# An antibody Fv at the surface of YciA

We begin with an antibody Fv modeled against YciA, a bacterial acyl-CoA thioester hydrolase.

The starting design: VH: QVQLQQSDAELVKPGASVKISCKASGYNFKGGFMHWVKQKPEQGLEWIGYILPGNDKTKYNEKFKGKATLTADKSSSTAYMQLNSLTSEDSAVYFCKMQNNIYWGQGTTLTVSS VL: DIVMTQSQKFMSTSLGNRVSVTCKASQNIWLSLAWFQQKPGQSPKTLIYSASIRHSGVPDRFTGSGSGTDFTLTINNVQSEDLAEYFCQQYASFTLTFGGGTKLEIK

The target: MNEFEQEDPIPQGDLALQITALPRETNGFGDIYGGWLVAQMDLAGTAMASRIAGGRVATVAIDRMAFLVPVAVGAQLSFYTQTVAVGRSSVRLLVEVWSDDPLTSEWRKVTEAVFVFVAIDASGRTRPLATRA

In silico complex, binder last:
């Protein structure tokens, strides 16, 4: 196989957020909840999308999320956002999460998804990206 | 606050090597791409390459392969660029730059005097 | 490589005027465009990233616009401290490329 996608990739996009996975975010088995990780990804994407839109945005879709590797408690997580499409009112961001495991020092991607945000006005109605308050 | 502090200006002879440092603070060093950029007087900016300290992955502009070597010391949060076999064409200001778009070091002037 | 073109190498204006610096990419880069200001003897200073987002501490008179291949940095109410060279940079690829620069002068 000449092009093997299993090579160690690099993160795609710009570093948007770094946080530490805390014990309170674990499930009953001591693993970090996937839902908490999704919430952090949404926060990272929202921060970028809201700056692009110049105001409020809403998350309207999350495409094809995969949890590739469990996140250890105490792991330092890096979140990367890349603009992959821009519509009239929408921004599609690839959000990748990479982990620095505190016990193994392994550095690897733990999840990715495409988040879709739409710009909204003060009343919550969809607006074009070119509109600013 | 992200800060990038580069080493002092260097005056070196042709044929020598030099190692320029870039000390980073204000973020988790492993997760930030560190780029290096060359600017000759009265000329534009030229990308040299990057290193990702988390896995030491590097990529070089083909023009600088063999000229530049990028490394990172994670314990000191410091990136390094070594330039070899120096000539007058290597005289320039060199910048480190974190991320693809935002943070610049203050620059390190390299003068190669024959 | 993605080629970034700033077609005007020099621009002349008067204090208080509005000036626009243009930058064109050889292929679609969506919003992955930054603008820098560089004064003589200084390092570049980031003004705008993601085509339109002002970096912290950058005055409101600097605005960025555009997407895809055509981008503009607009400087309103030009001040004496704005006399500098302005560069665009794409980061859609990790092989970063820069525009040739536009020097802003007061006539």
């Amino acid at each position: 196989m000449n092009e093997f996608e299993q090579e160690d990739p690099i993160p795609q996009g710009d570093l948007a957020l770094q946080i530490t996975a805390l014990p309170r975010e674990t499930n009953g088995f001591g693993d970090i909840y996937g839902g908490w990780l999704v919430a952090q990804m949404d926060l990272a994407g929202t921060a970028m999308a809201s700056r692009i839109a110049g105001g409020r945005v809403a998350t309207v879709a999350i495409d094809r999320m995969a949890f590739l590797v469990p996140v250890a408690v105490g792991a330092q997580l890096s979140f990367y956002t890349q603009t992959v499409a821009v519509g009239r009112s929408s921004v599609r961001l690839l959000v990748e999460v990479w982990s620095d495991d505190p016990l193994t020092s392994e550095w690897r991607k733990v999840t990715e998804a495409v988040f879709v945000f739409v710009a909204i006005d003060a009343s919550g109605r969809t607006r074009p990206l070119a509109t600013r308050a | 606050q992200v800060q990038l502090q580069q080493s002092d200006a260097e005056l070196v002879k042709p044929g020598a090597s030099v190692k320029i440092s870039c000390k980073a603070s204000g973020y988790n060093f492993k997760g930030g791409f560190m780029h290096w950029v060359k600017q000759k007087p009265e000329q534009g900016l030229e990308w040299i390459g990057y290193i990702l300290p988390g896995n030491d992955k590097t990529k070089y502009n083909e023009k600088f392969k063999g000229k530049a070597t990028l490394t990172a010391d994670k314990s000191s949060s410091t990136a390094y660029m070594q330039l070899n076999s120096l000539t007058s064409e290597d005289s320039a200001v060199y910048f480190c730059k974190m991320q693809n778009n935002i943070y610049w070091g203050q620059g390190t002037t390299l003068t190669v005097s024959s | 490589d993605i080629v970034m073109t700033q077609s005007q190498k020099f621009m002349s204006t008067s204090l208080g005027n509005r000036v626009s610096v243009t930058c064109k990419a050889s292929q679609n880069i969506w919003l992955s465009l930054a603008w820098f200001q560089q004064k003589p003897g200084q390092s570049p200073k980031t003004l705008i990233y993601s085509a339109s987002i002002r970096h912290s501490g950058v005055p409101d008179r600097f605005t960025g616009s555009g997407s895809g291949t055509d981008f503009t940095l607009t400087i309103n109410n030009v001040q004496s401290e704005d006399l500098a060279e302005y560069f665009c940079q794409q980061y859609a690829s990790f092989t970063l490329t820069f525009g040739g620069g536009t020097k802003l002068e007061i006539k």

Binder residues carry HC for heavy chain or LC for light chain, and unprefixed residues belong to the target. Numbering is sequential along each chain. Every structure and binding effect here is computed, and none has been tested by experiment.

The heavy chain sits against the target loop containing I10 and P11, and reaches across strand residues including L15, Q18, Y80, D100 and W107. The light chain meets D14, a helix at R51 and I52, and the strand from T83 to V86. We compare each candidate with the parent sequence, the best design so far, and carry changes forward only when they are predicted to improve binding.

## Around target I10 to Q18

Let's start with HC Y50A, at a tyrosine that only grazes I10. The change is predicted to impair binding severely, and no reliable bound arrangement emerges. So light a contact hardly explains this, though the ring may support neighboring binder loops.

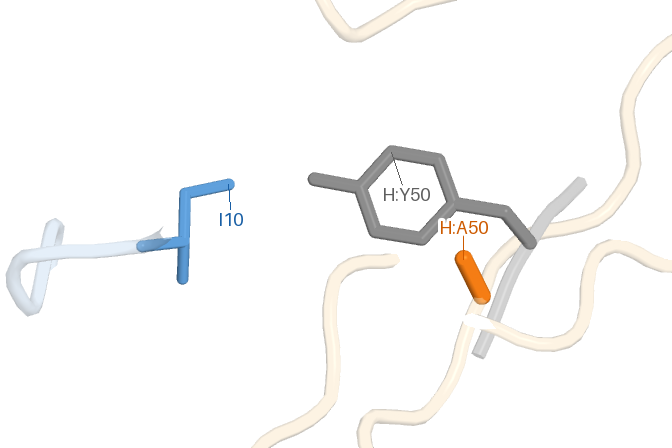
HC Y50A beside target I10, with the old side chain gray, the new one orange and the target blue. Dashes in these pictures mark polar contacts in a single prediction; the description keeps to bonds found in a majority of the models.

Next is LC Y91H, where the tyrosine rests against D14. This is expected to enhance affinity, and it enters the parent sequence. Histidine forms a hydrogen bond to D14, and a carboxylate probably gains more from a well-placed donor than from simple ring contact.

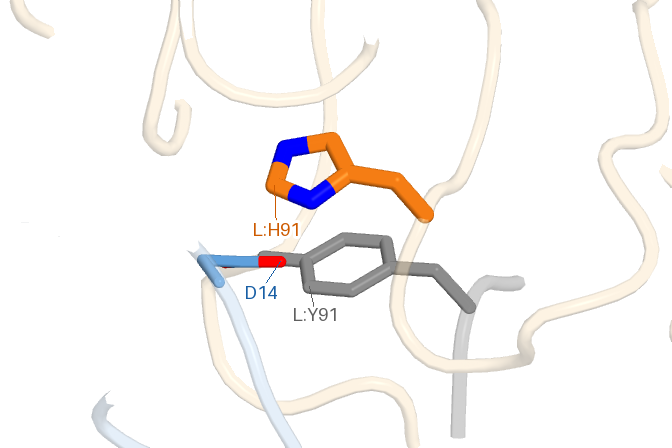
LC Y91H beside target D14.

Now take HC N100F + LC S32A. The asparagine touches D14 and L15 and hydrogen-bonds to the L15 backbone, while the serine has no lasting contact. The pair is expected to reduce affinity sharply, leaving no convincing complex. Phenylalanine's side chain cannot supply that bond, a plausible cause, but we cannot separate the changes.

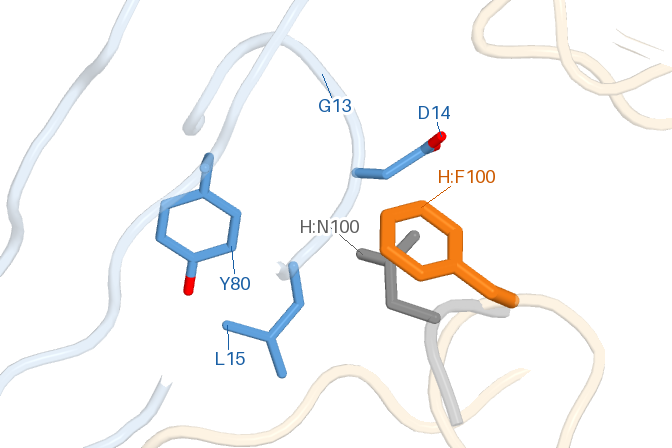
HC N100F overlaid on the parent pose, with target G13, D14, L15 and Y80.

What about HC Y27I, at a tyrosine that just brushes Q18? It is predicted to impair binding greatly, and the Fv's placement becomes uncertain. The contacts offer little explanation; perhaps the ring shapes the first heavy-chain binding loop.

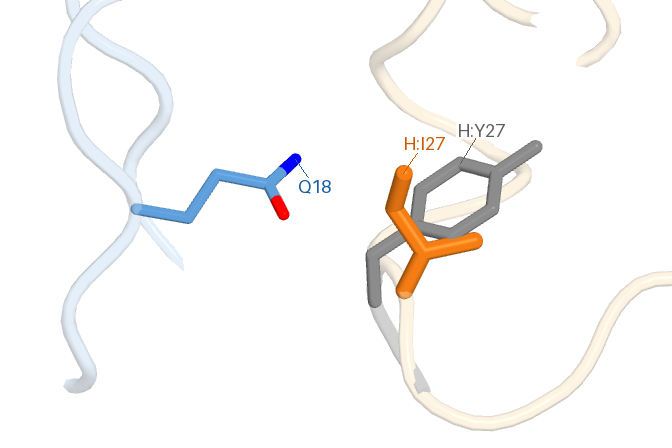
HC Y27I overlaid on the parent pose, with target Q18.

## The T83 strand and the I10 loop

LC W30N replaces a tryptophan lying across T83, A85 and V86. Predicted affinity is about unchanged, so the parent sequence stays. Asparagine touches only T83, suggesting that the ring's wider coverage adds little net benefit.

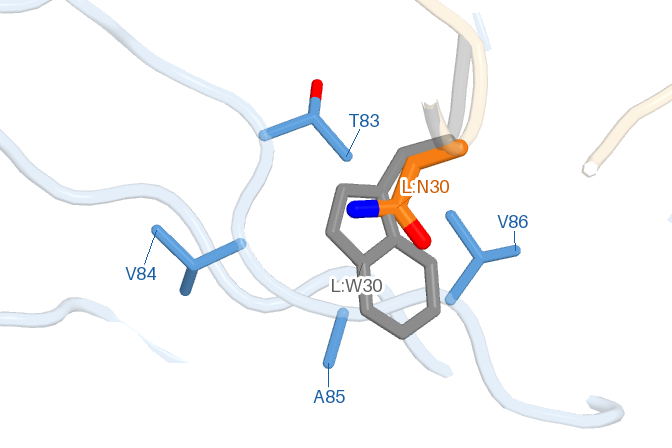
LC W30N with target T83 to V86, the old binder overlaid on the new pose.

HC K57I + LC W30T changes that same tryptophan along with a lysine that touches I10. Binding is predicted to remain much the same, and neither change is kept. The isoleucine meets D8 and I10, while the threonine touches T83 and hydrogen-bonds to its backbone. Elsewhere, HC Q99 meets L15, LC F94 meets G13, and HC N100 bonds to the G13 backbone. These gains may simply offset what is given up.

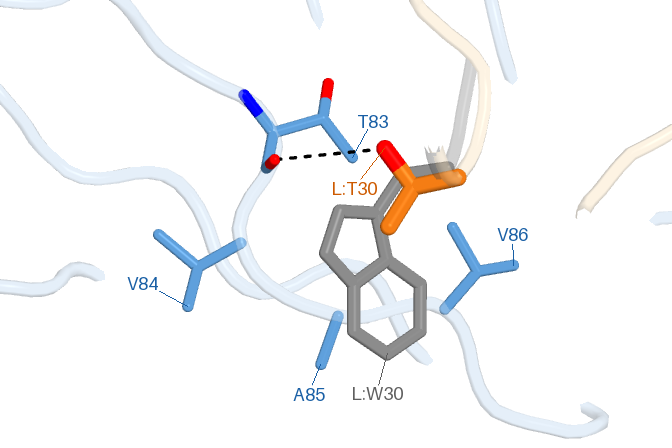
LC W30T with target T83 to V86, the old binder overlaid on the new pose.

Consider HC Y50R + HC Q99E. The tyrosine skims I10, and the glutamine lightly touches G13 and D14. This candidate is expected to reduce affinity greatly and has no dependable bound structure. Glutamate may repel D14, and the tyrosine ring is again missing; either could be responsible.

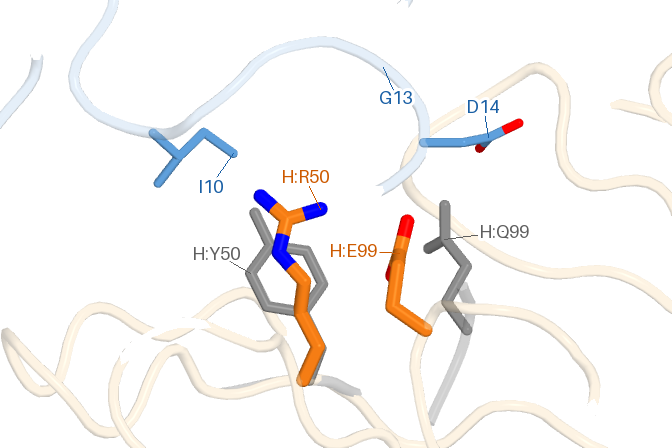
HC Y50R + HC Q99E overlaid on the parent pose, with target I10, G13 and D14.

## The face from P11 to W107 and Q76

HC L52Q changes a leucine nestled against I10, P11 and W107. It is predicted to impair binding badly, with no trustworthy docking. Those neighbors are largely nonpolar, so an amide would probably shed water without finding replacement hydrogen bonds.

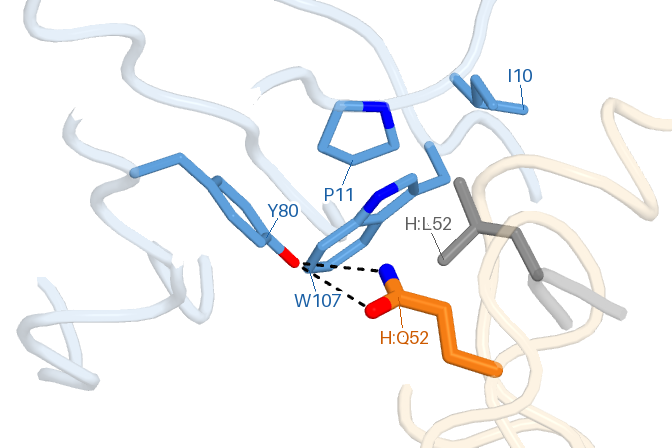
HC L52Q among target I10, P11, Y80 and W107.

In HC N28S + HC G54F, the original asparagine touches and hydrogen-bonds to Q76, and its backbone bonds to Q18. The glycine scarcely reaches W107. Together the changes are expected to reduce affinity steeply. Serine keeps the Q18 bond but leaves Q76, and phenylalanine lies against D100 and W107. Meanwhile, HC K30 loses its packing with D100, HC N55 leaves W107, and LC H91 loses its D14 bond, although LC I53 gains I52. The added bulk may shift the Fv, but neither change is tested alone.

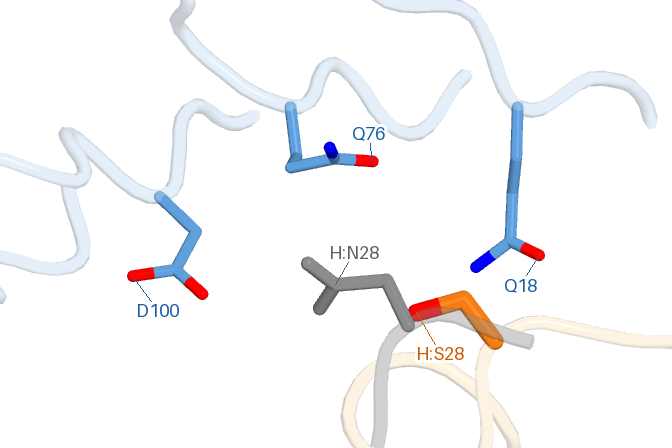
HC N28S with target Q18, Q76 and D100.

Next door, HC N55Y replaces an asparagine that touches W107 and hydrogen-bonds to the P9 backbone. This is predicted to impair binding heavily, and no clear complex results. Tyrosine is probably too large to preserve that close polar fit.

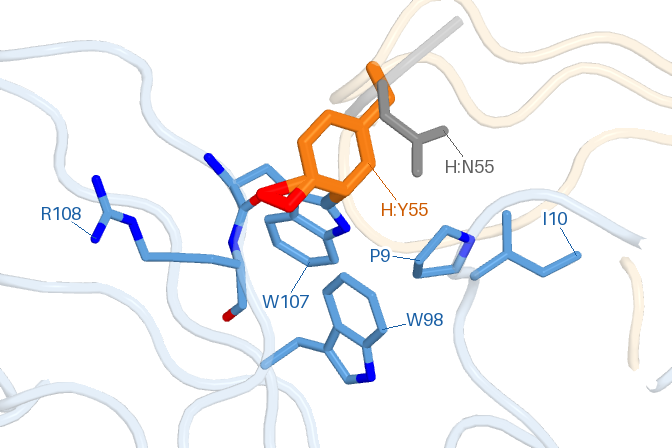
HC N55Y with target P9, I10, W98, W107 and R108.

## The helix at I52 and the strand at Q18

Over at the helix, LC L31D changes a leucine that leans on I52. It is expected to reduce affinity drastically, leaving the bound position unresolved. A likely reason is the cost of burying a charge against a hydrocarbon side chain.

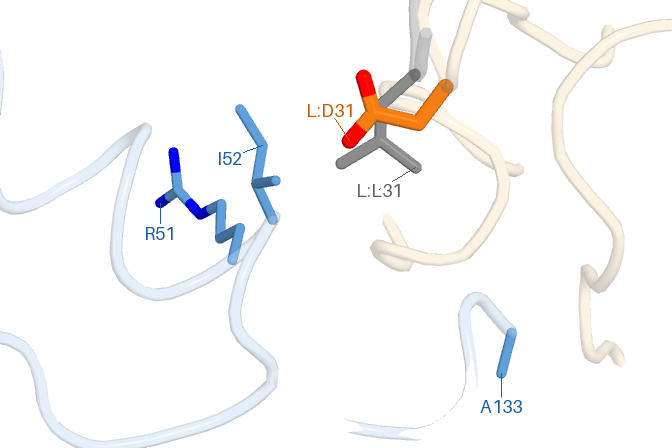
LC L31D overlaid on the parent pose, with target R51, I52 and A133.

HC N28T returns us to the asparagine that bonds to Q18 and Q76. Expected affinity holds roughly steady, and the parent sequence stands. Threonine keeps the backbone bond to Q18 and still touches Q76, while HC Q99 gains contact with L15. The hydrogen bond to Q76 disappears, so it seems dispensable.

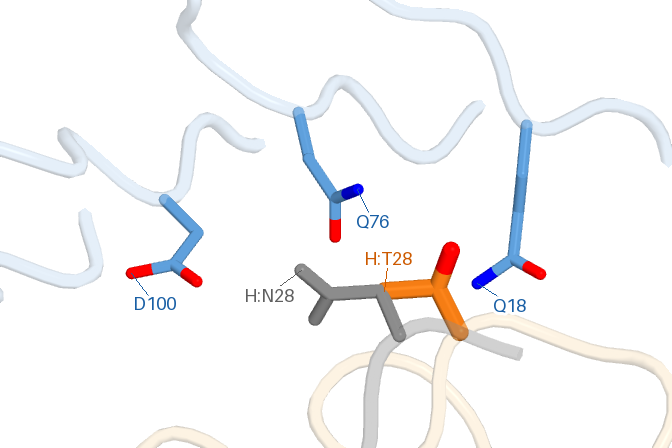
HC N28T with target Q18, Q76 and D100.

## Around D100, W107 and the P11 loop

Now for HC K30N + HC L52V. The lysine touches D100 and W107 and forms a salt bridge with D100; the leucine contacts I10, P11 and W107. The combination is predicted to impair binding severely and yields no credible arrangement. Both replacements are shorter and may fall short of their partners, and a positive charge is lost, but each change's share is unknown.

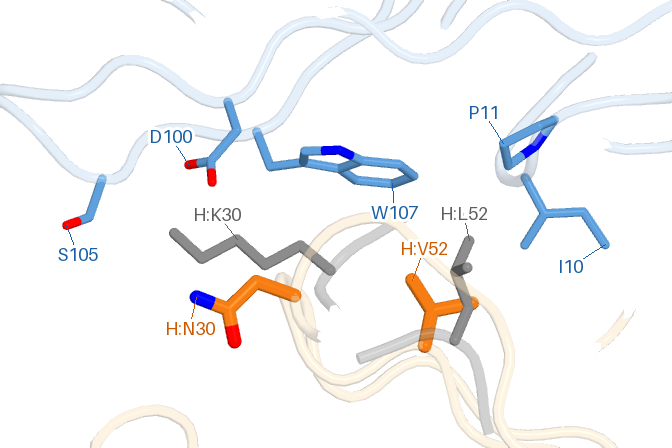
HC K30N + HC L52V overlaid on the parent pose, with target I10, P11, D100, S105 and W107.

LC W30M + LC F94S changes the tryptophan on T83, A85 and V86, and a phenylalanine against I10 and Q12. This is expected to reduce affinity sharply, with no settled placement. Since other replacements of LC W30 are tolerated, suspicion falls on losing the ring at LC 94, though this pair cannot prove it.

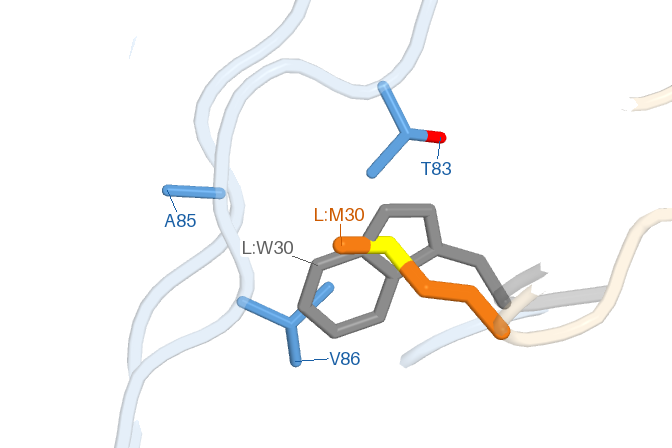
LC W30M overlaid on the parent pose, with target T83, A85 and V86.

HC K30R + HC L52F revisits the lysine on D100 and W107 and the leucine on I10, P11 and W107. The pair is predicted to improve binding, and both changes join the parent sequence. Arginine rests on W107, without a D100 salt bridge in this model, and phenylalanine keeps the leucine's partners. HC Y50 settles against I10, HC Q99 meets L15, and HC N100 bonds to D14, while HC N28 and HC N55 lose their packing with Q76 and W107, respectively. Larger side chains of similar chemistry may fill the space better, but neither earns the credit alone.

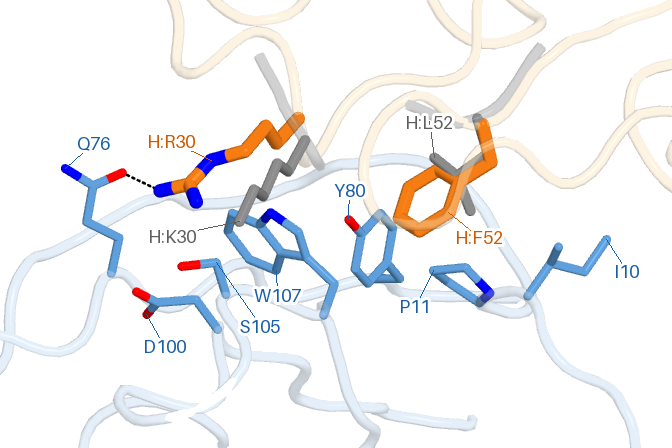
HC K30R + HC L52F with target I10, P11, Q76, Y80, D100, S105 and W107.

LC F94H replaces a phenylalanine that now lies against P11 and Q12. It is expected to enhance affinity, and we carry it forward. Histidine hydrogen-bonds to the P11 backbone. Keeping a ring while adding a donor plausibly suits a loop with available backbone oxygens.

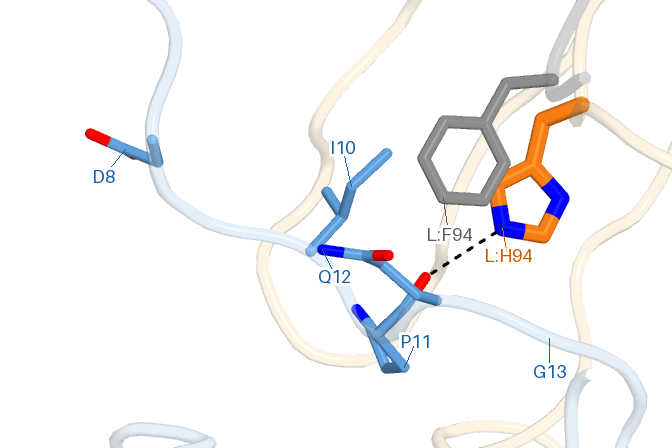
LC F94H with target D8, I10, P11, Q12 and G13.

HC G31K adds a side chain to a glycine whose backbone hydrogen-bonds to Y80. This is predicted to impair binding greatly. Lysine keeps that bond, touches W107 and makes a salt bridge with D100. However, HC R30 loses the D100 salt bridge and S105 backbone bond it has in the current parent model, and HC N28 loses its Q18 bond. The lysine seems to compete with its neighbor for the same site.

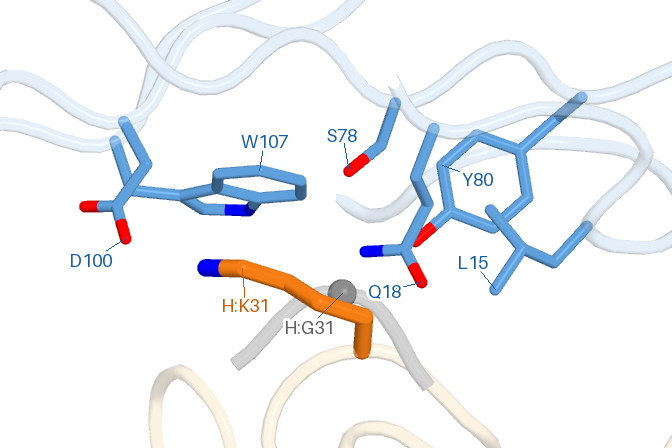
HC G31K with target L15, Q18, S78, Y80, D100 and W107.

## The whole interface

The best design carries HC K30R + HC L52F + LC Y91H + LC F94H. It is expected to enhance affinity greatly over the start, and its interface is modeled with confidence.

Its sequence: VH: QVQLQQSDAELVKPGASVKISCKASGYNFRGGFMHWVKQKPEQGLEWIGYIFPGNDKTKYNEKFKGKATLTADKSSSTAYMQLNSLTSEDSAVYFCKMQNNIYWGQGTTLTVSS VL: DIVMTQSQKFMSTSLGNRVSVTCKASQNIWLSLAWFQQKPGQSPKTLIYSASIRHSGVPDRFTGSGSGTDFTLTINNVQSEDLAEYFCQQHASHTLTFGGGTKLEIK

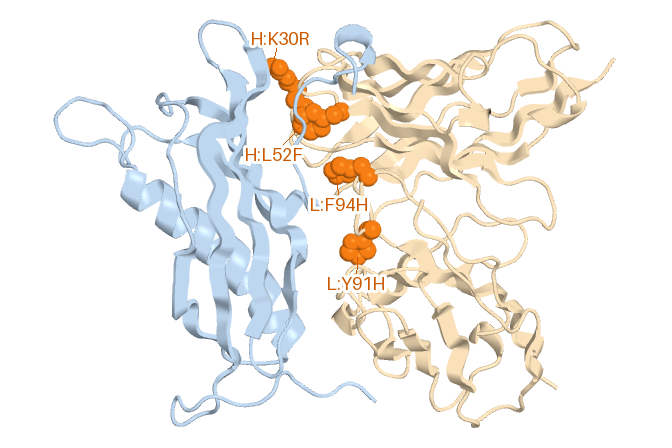
The final complex, with the target pale blue, the binder pale orange and side chains that differ from the start as orange spheres.

So what does YciA want? The predictions favor a large nonpolar side chain at HC 52, between P11 and W107, together with a long positive one at HC 30, beside D100. They favor hydrogen-bonding partners along the target's early segment: histidines at LC 91 and LC 94 for D14 and the P11 backbone, and asparagines at HC 55 and HC 100 for the P9 backbone and D14.

They also favor keeping tyrosines at HC 27 and HC 50, glycine at HC 31, and leucine at LC 31 against I52. There is more freedom at LC 30, and HC 28 accepts threonine. The changes they disfavor put polar or charged groups on nonpolar patches, crowd the heavy-chain loops near W107, or gain a new contact at the expense of established ones.